# Designing a nanobody against a high-potential iron-sulfur protein

The target was a high-potential iron-sulfur protein from Burkholderiaceae: MNNSRRQFVVSSLCVAASTMLVRPAHAADDPMLSETDAQARSLGYVSDAAKVDKAKYSAYTQGQSCGTCSLFQPDPDAKAGHCLIFSGKRVAAAGWCSSYSNM

The starting binder was a nanobody (VHH): DVQLVESGGGLVQAGGSLRLSCAASGFTSYPSDDYWGRQAPGKGREWVSDISAKDDGTYYASSVKGRFTISRDNAKNTLYLQMNNLKPEDTALYYCVKVFFRGLIAIEIVWGQGTQVTVSS

Computed backbone of the complex, before any changes:
């Protein structure tokens, strides 16, 4: 019964079944921000602060990272988390971007 | 000169509900990402929920999924958080944040002062 209904749904609703399974709207499984993302590039985001282009971002100082940023909301393991700048994405705690703040 | 003022906090029994509001005052024509965060005594800030400026997509921390609902009314410049089935661990100062964009660039970040939510057992 489930196999027949699922097979009929898959052949007629492959796109719908995929969309139902692919995108839960909740935060625990949000993707990591890519350094090639257009917003990430515009803000100079790197997943490792050691890679900051200091010639372009002369305000960068050692010790700045997402993990020490006031905009960062860590995951339980503290290696990644959410950033207020990048809605719907997670950032690396070792990363950095030009919106860094340690209020 | 955008200012954010939260309201709707208070004391509520476990299992109860509250609706928080975040009213924006001042002038801006820029789109924003809107956030709710919270801070319990002696703890760091915790992201709770947000709405994206790009597609109105909503996102929630796992600790509040299915209990909290974020929404906004752009005509009234007001962000909301409906909190249902409240638990003592939800006790915190709740604050809103708006991040304004020009294109892909965050041009201004505005923080509210917060509204206290206390959930008694």
């Amino acid at each position: 019964m489930n196999n027949s209904r699922r097979q009929f749904v898959v052949s007629s609703l492959c796109v719908a079944a995929s969309t139902m399974l692919v995108r839960p709207a909740h935060a625990a499984d949000d993707p990591m921000l890519s350094e090639t993302d257009a917003q990430a590039r515009s803000l100079g985001y790197v997943s490792d602060a050691a890679k900051v282009d200091k010639a372009k971002y002369s305000a960068y100082t050692q010790g700045q990272s997402c993990g020490t940023c006031s905009l960062f909301q860590p995951d339980p393991d503290a290696k990644a988390g959410h950033c207020l700048i990048f809605s719907g994405k997670r950032v690396a705690a070792a990363g950095w971007c030009s919106s860094y703040s340690n209020m | 000169d955008v200012q954010l003022v939260e309201s709707g906090g208070g004391l509520v029994q476990a299992g109860g509900s509250l609706r928080l509001s975040c009213a924006a005052s001042g002038f801006t024509s820029y789109p924003s990402d809107d956030y709710w965060g919270r801070q319990a005594p002696g703890k760091g800030r915790e992201w709770v929920s947000d709405i994206s400026a790009k597609d109105d997509g909503t996102y929630y921390a796992s600790s509040v999924k299915g209990r909290f609902t974020i929404s906004r009314d752009n005509a009234k410049n007001t962000l909301y958080l409906q909190m249902n089935n409240l638990k003592p661990e939800d006790t915190a100062l709740y604050y809103c944040v708006k991040v304004f964009f020009r294109g892909l660039i965050a041009i201004e970040i505005v923080w509210g002062q917060g509204t206290q939510v206390t959930v008694s057992s």

Residues are numbered sequentially along each chain, not by an antibody scheme. All structures and shifts in binding were computed, and none was measured.

The site comprised the target's helical residues A38, Q39, S42 and L43, its loop from L84 to G88, and neighbours including S70, L71, Q73 and H82. Binder residues Y35, V97, V99 and W111 gathered around target L84, and binder D50 hydrogen-bonded to target S87. The binder's CDR3 loop reached the helix through L104. Each variant was compared with the template, meaning the best design so far.

1. The binding prediction for F to W at position 101 was a loss. In CDR3, F101 had only grazed target Q39 and I85. The variant could not be placed reliably on the target, so crowding by the larger ring remained only a possibility.

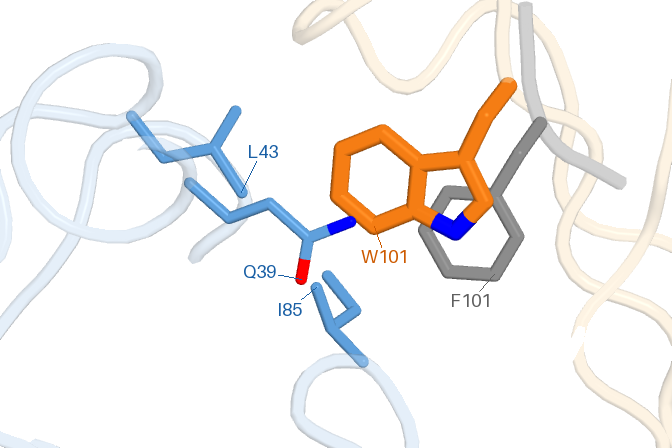
F to W at position 101 near target Q39, L43 and I85, with the old side chain gray, the new one orange and target residues blue. Dashes in these pictures mark polar contacts in a single prediction; the description keeps to bonds found in a majority of the models.

2. Once D to F at position 33 and Y to D at position 59 were introduced, the predicted interaction weakened. D33 in CDR1 had rested on target S87, and Y59 in CDR2 on target D30 and G88. No dependable pose emerged. An aspartate near target D30 might be repelled, but either change could have been responsible.

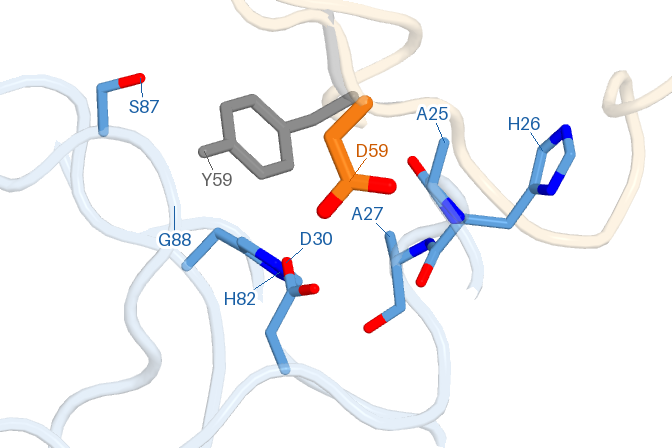
Y to D at position 59, overlaid on the template's pose near target D30, S87 and G88.

3. For F to R at position 101 with I to G at position 105, the computed consequence was little difference. The old side chains had brushed target Q39, I85, S42 and L43. In an altered pose, R101 hydrogen-bonded to the backbone of target L84 and I85, and the G105 backbone to target Q39. New hydrogen bonds must repay the cost of displacing water, which may explain the tie. The template stayed.

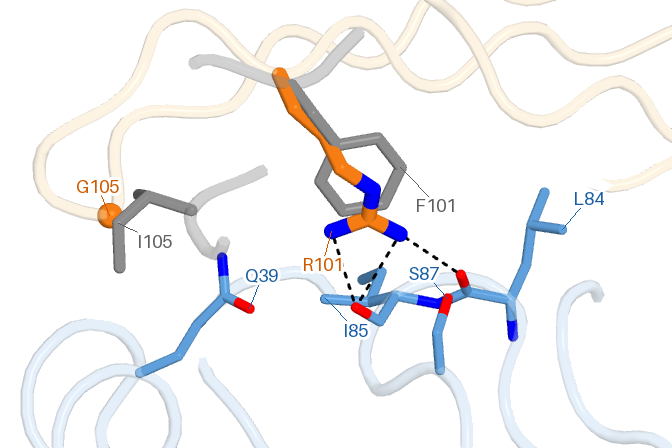
F to R at position 101 and I to G at position 105 near target Q39, L84 and I85, with the template overlaid on the new pose.

4. The prediction for Y to N at position 59 was a loss. The tyrosine had lain against target D30 and G88, and the variant had no trustworthy placement. The small amide probably could not replace the ring's broad surface.

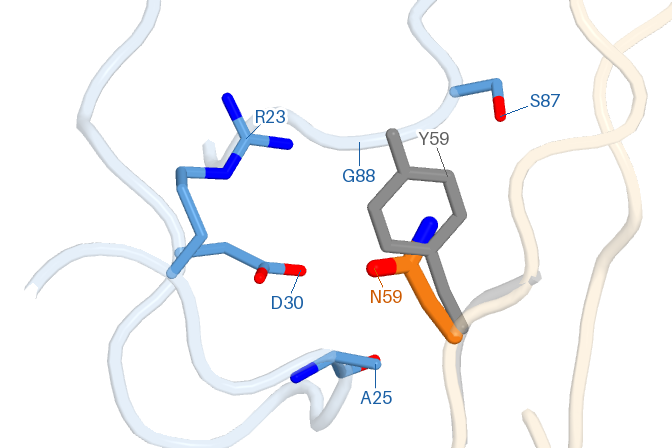
Y to N at position 59, overlaid on the template's pose near target D30 and G88.

5. With F to G at position 101 and I to A at position 109, modelled binding weakened. I109 in CDR3 had contacted target L71 and I85, while F101 skimmed the latter. The new pose was uncertain, but both changes removed nonpolar bulk suited to that patch.

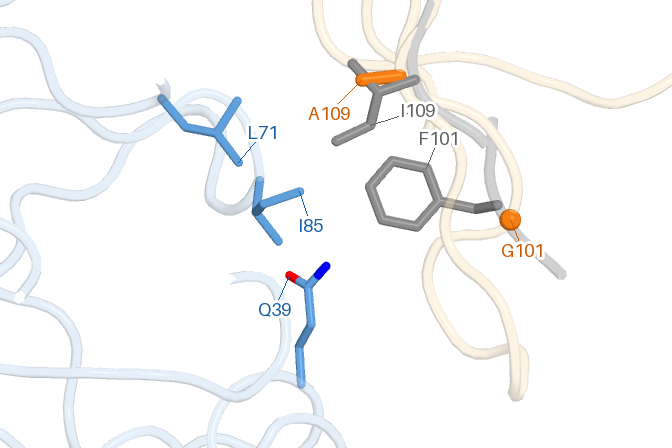
I to A at position 109 and F to G at position 101, overlaid on the template's pose near target Q39, L71 and I85.

6. Changing Y to L at position 35 and V to W at position 97 was predicted to hinder complex formation. Both original residues had pressed against target L84, and Y35 also hydrogen-bonded to its backbone. No clear pose resulted. Leucine lacks the hydroxyl for such a bond, and tryptophan may have overfilled the space.

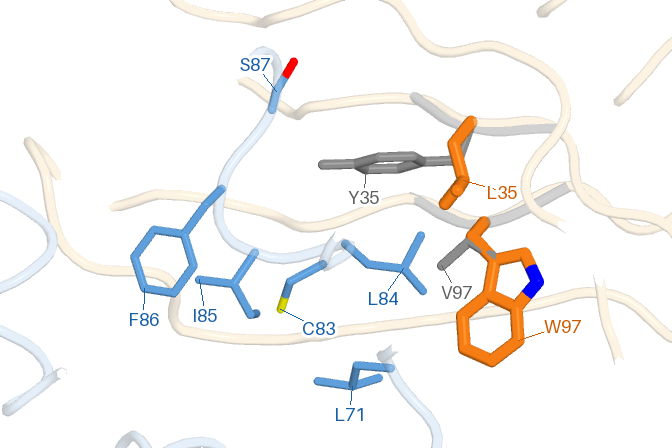
Y to L at position 35 and V to W at position 97, overlaid on the template's pose around target L84.

7. The prediction for Y to F at position 59 with F to L at position 101 was a loss. Y59 had covered target D30 and G88, and F101 had lightly met target Q39 and I85. Without a reliable new pose, the contacts offered no explanation for these conservative changes failing.

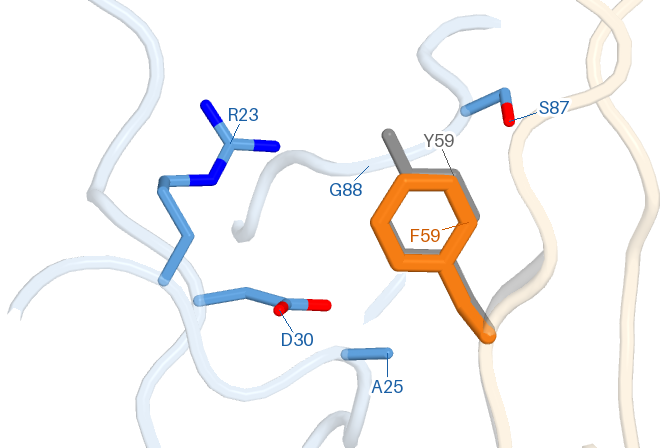
Y to F at position 59, overlaid on the template's pose near target D30 and G88.

8. Once L to Y at position 104 was introduced, the predicted interaction strengthened greatly. Like leucine, Y104 lay on target A38 and Q39 and hydrogen-bonded to Q39 through its own backbone, but it also reached target S42. The flat ring probably covered the helix more fully. Elsewhere, binder F101 settled onto target I85, while binder V97 left target L84. This variant became the template.

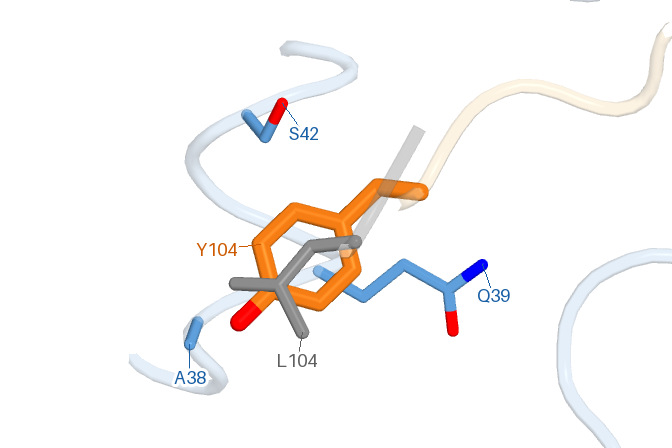
L to Y at position 104 beside target A38, Q39 and S42.

9. For Y to I at position 104, the computed consequence was a large loss. The ring spanning target A38, Q39 and S42 was gone, and no convincing pose remained. Isoleucine, smaller and branched close to the backbone, presumably could not cover the same surface.

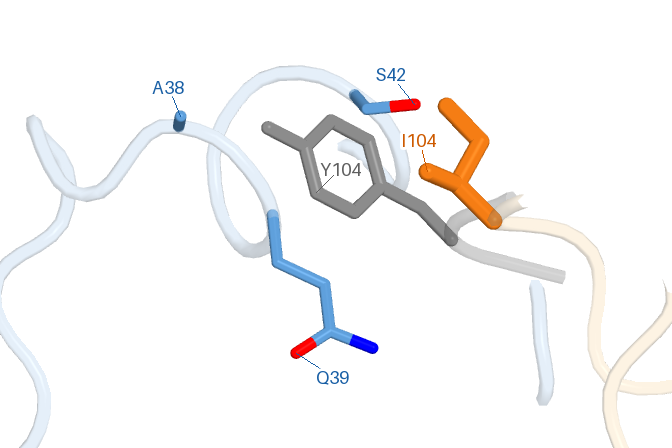
Y to I at position 104, overlaid on the template's pose beside target A38, Q39 and S42.

10. The prediction for Y to S at position 59 with V to F at position 99 was a large loss. Y59 had leaned on target G88, and V99 in CDR3 on target L84. With the placement unresolved, either lost packing at 59 or crowding at 99 was plausible.

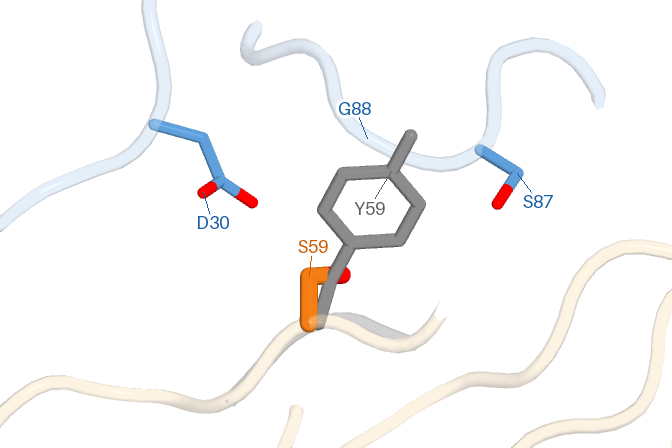
Y to S at position 59, overlaid on the template's pose near target D30, S87 and G88.

11. With Y to K at position 104 and I to Y at position 105, modelled binding weakened sharply. Y104 had covered the target helix, whereas I105 scarcely met target L43. The variant had no secure pose. A flexible, charged lysine seemed a poor substitute for the ring, though the added bulk at 105 may also have mattered.

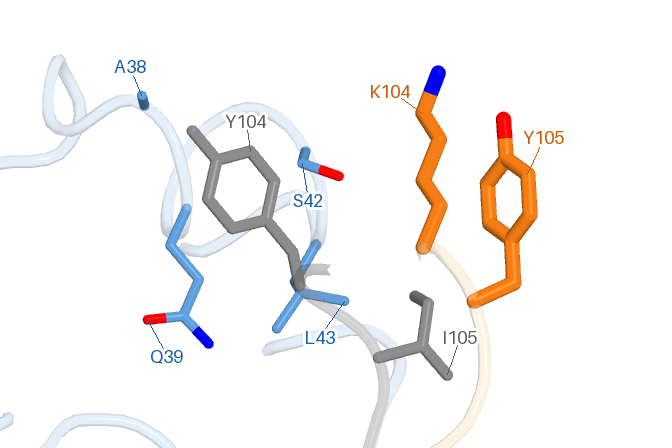
Y to K at position 104 and I to Y at position 105, overlaid on the template's pose beside target A38, Q39, S42 and L43.

12. Changing D to E at position 50 and Y to F at position 104 had a predicted cost to binding. F104 kept the tyrosine's contacts. In CDR2, the longer E50 rested against target S87 and hydrogen-bonded to the backbone of target G88, while binder S52 took over bonding to S87. This rearrangement may have been unfavourable, but its effect was not separated from the missing hydroxyl at 104.

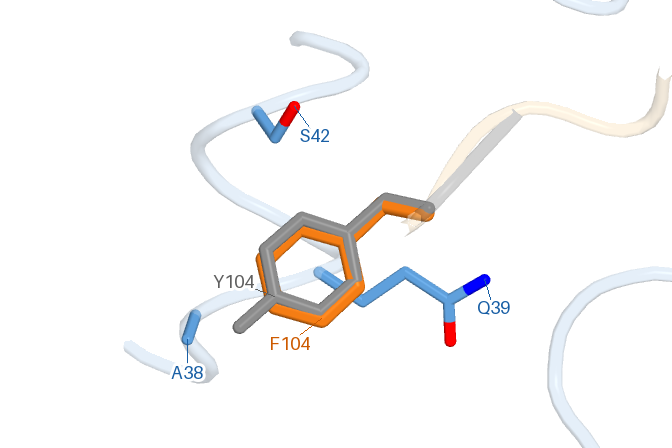
Y to F at position 104 beside target A38, Q39 and S42.

13. The prediction for D to S at position 50 with Y to E at position 59 was a large loss. D50 had hydrogen-bonded to target S87, and Y59 had contacted target G88. No reliable pose was found, perhaps because two neighbouring holds on that loop were disturbed together.

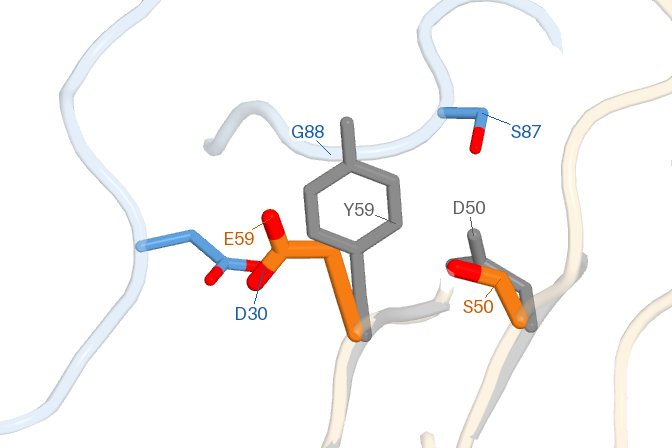
Y to E at position 59 and D to S at position 50, overlaid on the template's pose near target D30, S87 and G88.

14. Once G to E at position 57 and Y to L at position 104 were introduced, the predicted interaction weakened. Position 57 in CDR2 made no lasting target contact either way. L104 held target Q39 but gave up A38 and S42, although binder V97 regained target L84. Reduced helix coverage was a likely cause.

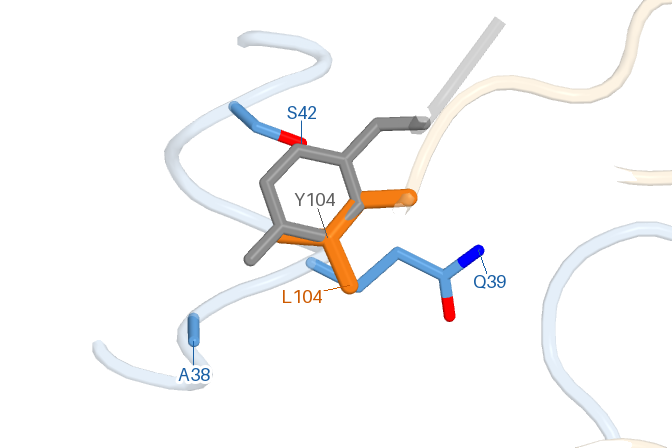
Y to L at position 104 beside target A38, Q39 and S42.

15. For Y to L at position 104 with A to P at position 106, the computed consequence was a gain. A106 had hardly reached target I85, whereas P106 nestled against both target L43 and I85. L104 kept all the tyrosine's contacts, and binder V97 returned to target L84. Only the proline distinguished this variant from the starting design, so it earned the credit, perhaps for bridging helix and loop while stiffening CDR3. This became the template.

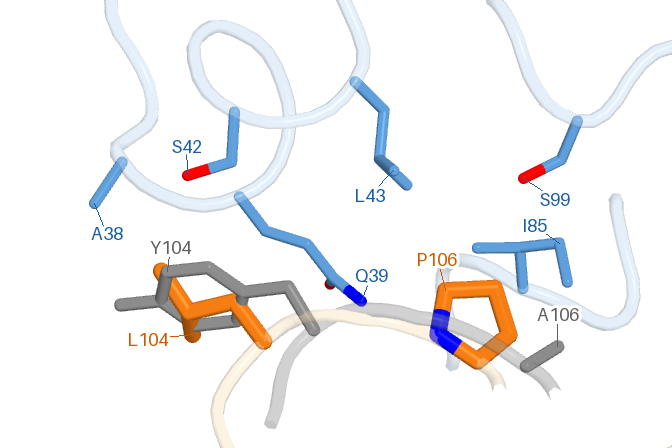
Y to L at position 104 and A to P at position 106 beside target A38, Q39, S42, L43 and I85.

16. The prediction for V to I at position 99 with P to A at position 106 was a large loss. V99 had touched target L84, and P106 had bridged target L43 and I85. The new pose was indeterminate. Removing the proline probably hurt, and isoleucine may have added crowding.

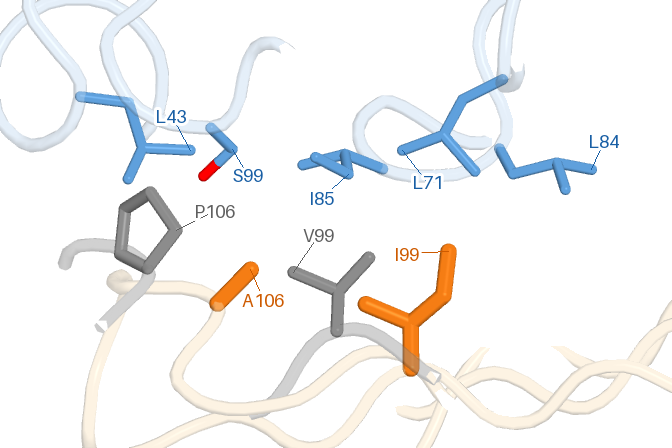
P to A at position 106 and V to I at position 99, overlaid on the template's pose near target L43, L84 and I85.

17. With D to H at position 33 and F to V at position 101, modelled binding weakened greatly. H33, like the aspartate, only skirted target L84, I85 and S87. F101 had sat against target I85, but the shorter V101 made no consistent contact, suggesting that lost packing mattered.

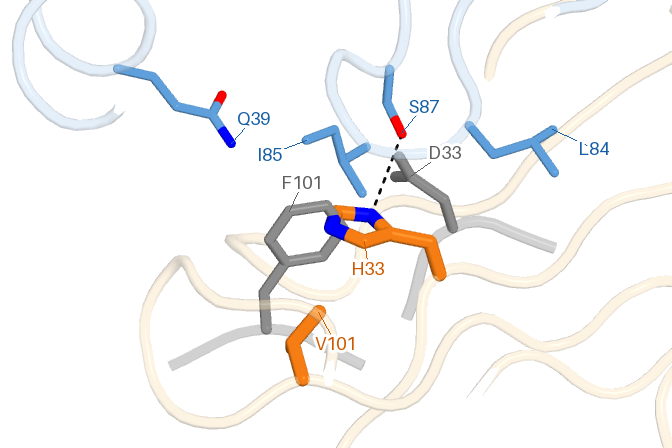
D to H at position 33 and F to V at position 101 near target Q39, L84, I85 and S87.

18. Changing D to T at position 33 and L to F at position 104 was predicted to improve binding. T33 grazed only target S87, where D33 had also brushed L84 and I85. F104 retained leucine's helix contacts and backbone hydrogen bond. A broader ring or one less charge near the nonpolar loop residues might have helped, but the contacts did not settle which. Both changes were kept.

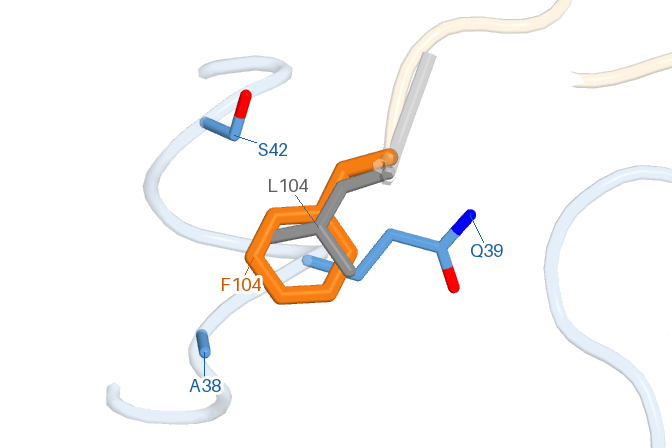
L to F at position 104 beside target A38, Q39 and S42.

Variant 18 was the best design overall: DVQLVESGGGLVQAGGSLRLSCAASGFTSYPSTDYWGRQAPGKGREWVSDISAKDDGTYYASSVKGRFTISRDNAKNTLYLQMNNLKPEDTALYYCVKVFFRGFIPIEIVWGQGTQVTVSS

It carried D to T at position 33, L to F at position 104 and A to P at position 106. Its predicted binding was far better than the starting design's, with moderate confidence in the modelled interface.

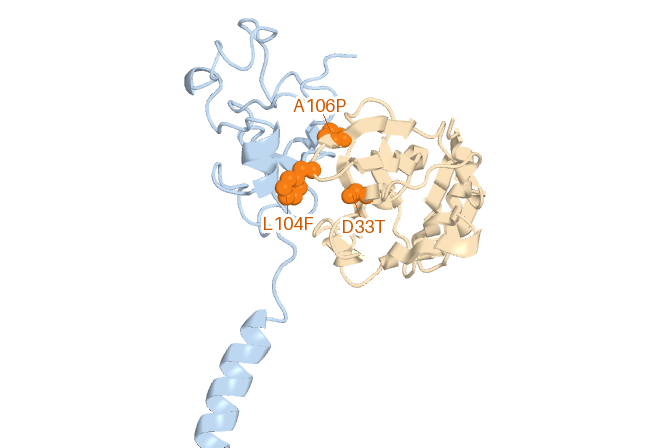
The final complex, with the target pale blue, the binder pale orange and the side chains changed from the start as orange spheres.

Against this target, the predictions favoured a CDR3 that covered the helix and the neighbouring nonpolar loop residues. That meant tyrosine or phenylalanine at 104 over target A38, Q39 and S42, proline at 106 between target L43 and I85, and phenylalanine at 101 against I85. Leucine also served at 104 alongside the proline. The rest of the interface stayed as it began: binder Y35, V99 and W111 around target L84, binder I109 on target L71, and the binder's short acidic D50 and aromatic Y59 at target S87 and G88. Binder framework residues R45 and W47, never varied, held target S70, Q73 and H82.

The predictions disfavoured isoleucine at 104, tryptophan at 101 and asparagine at 59. On the weaker evidence of paired changes, they also argued against lysine at 104, other replacements at 50 or 59, and larger side chains at binder positions 97 and 99.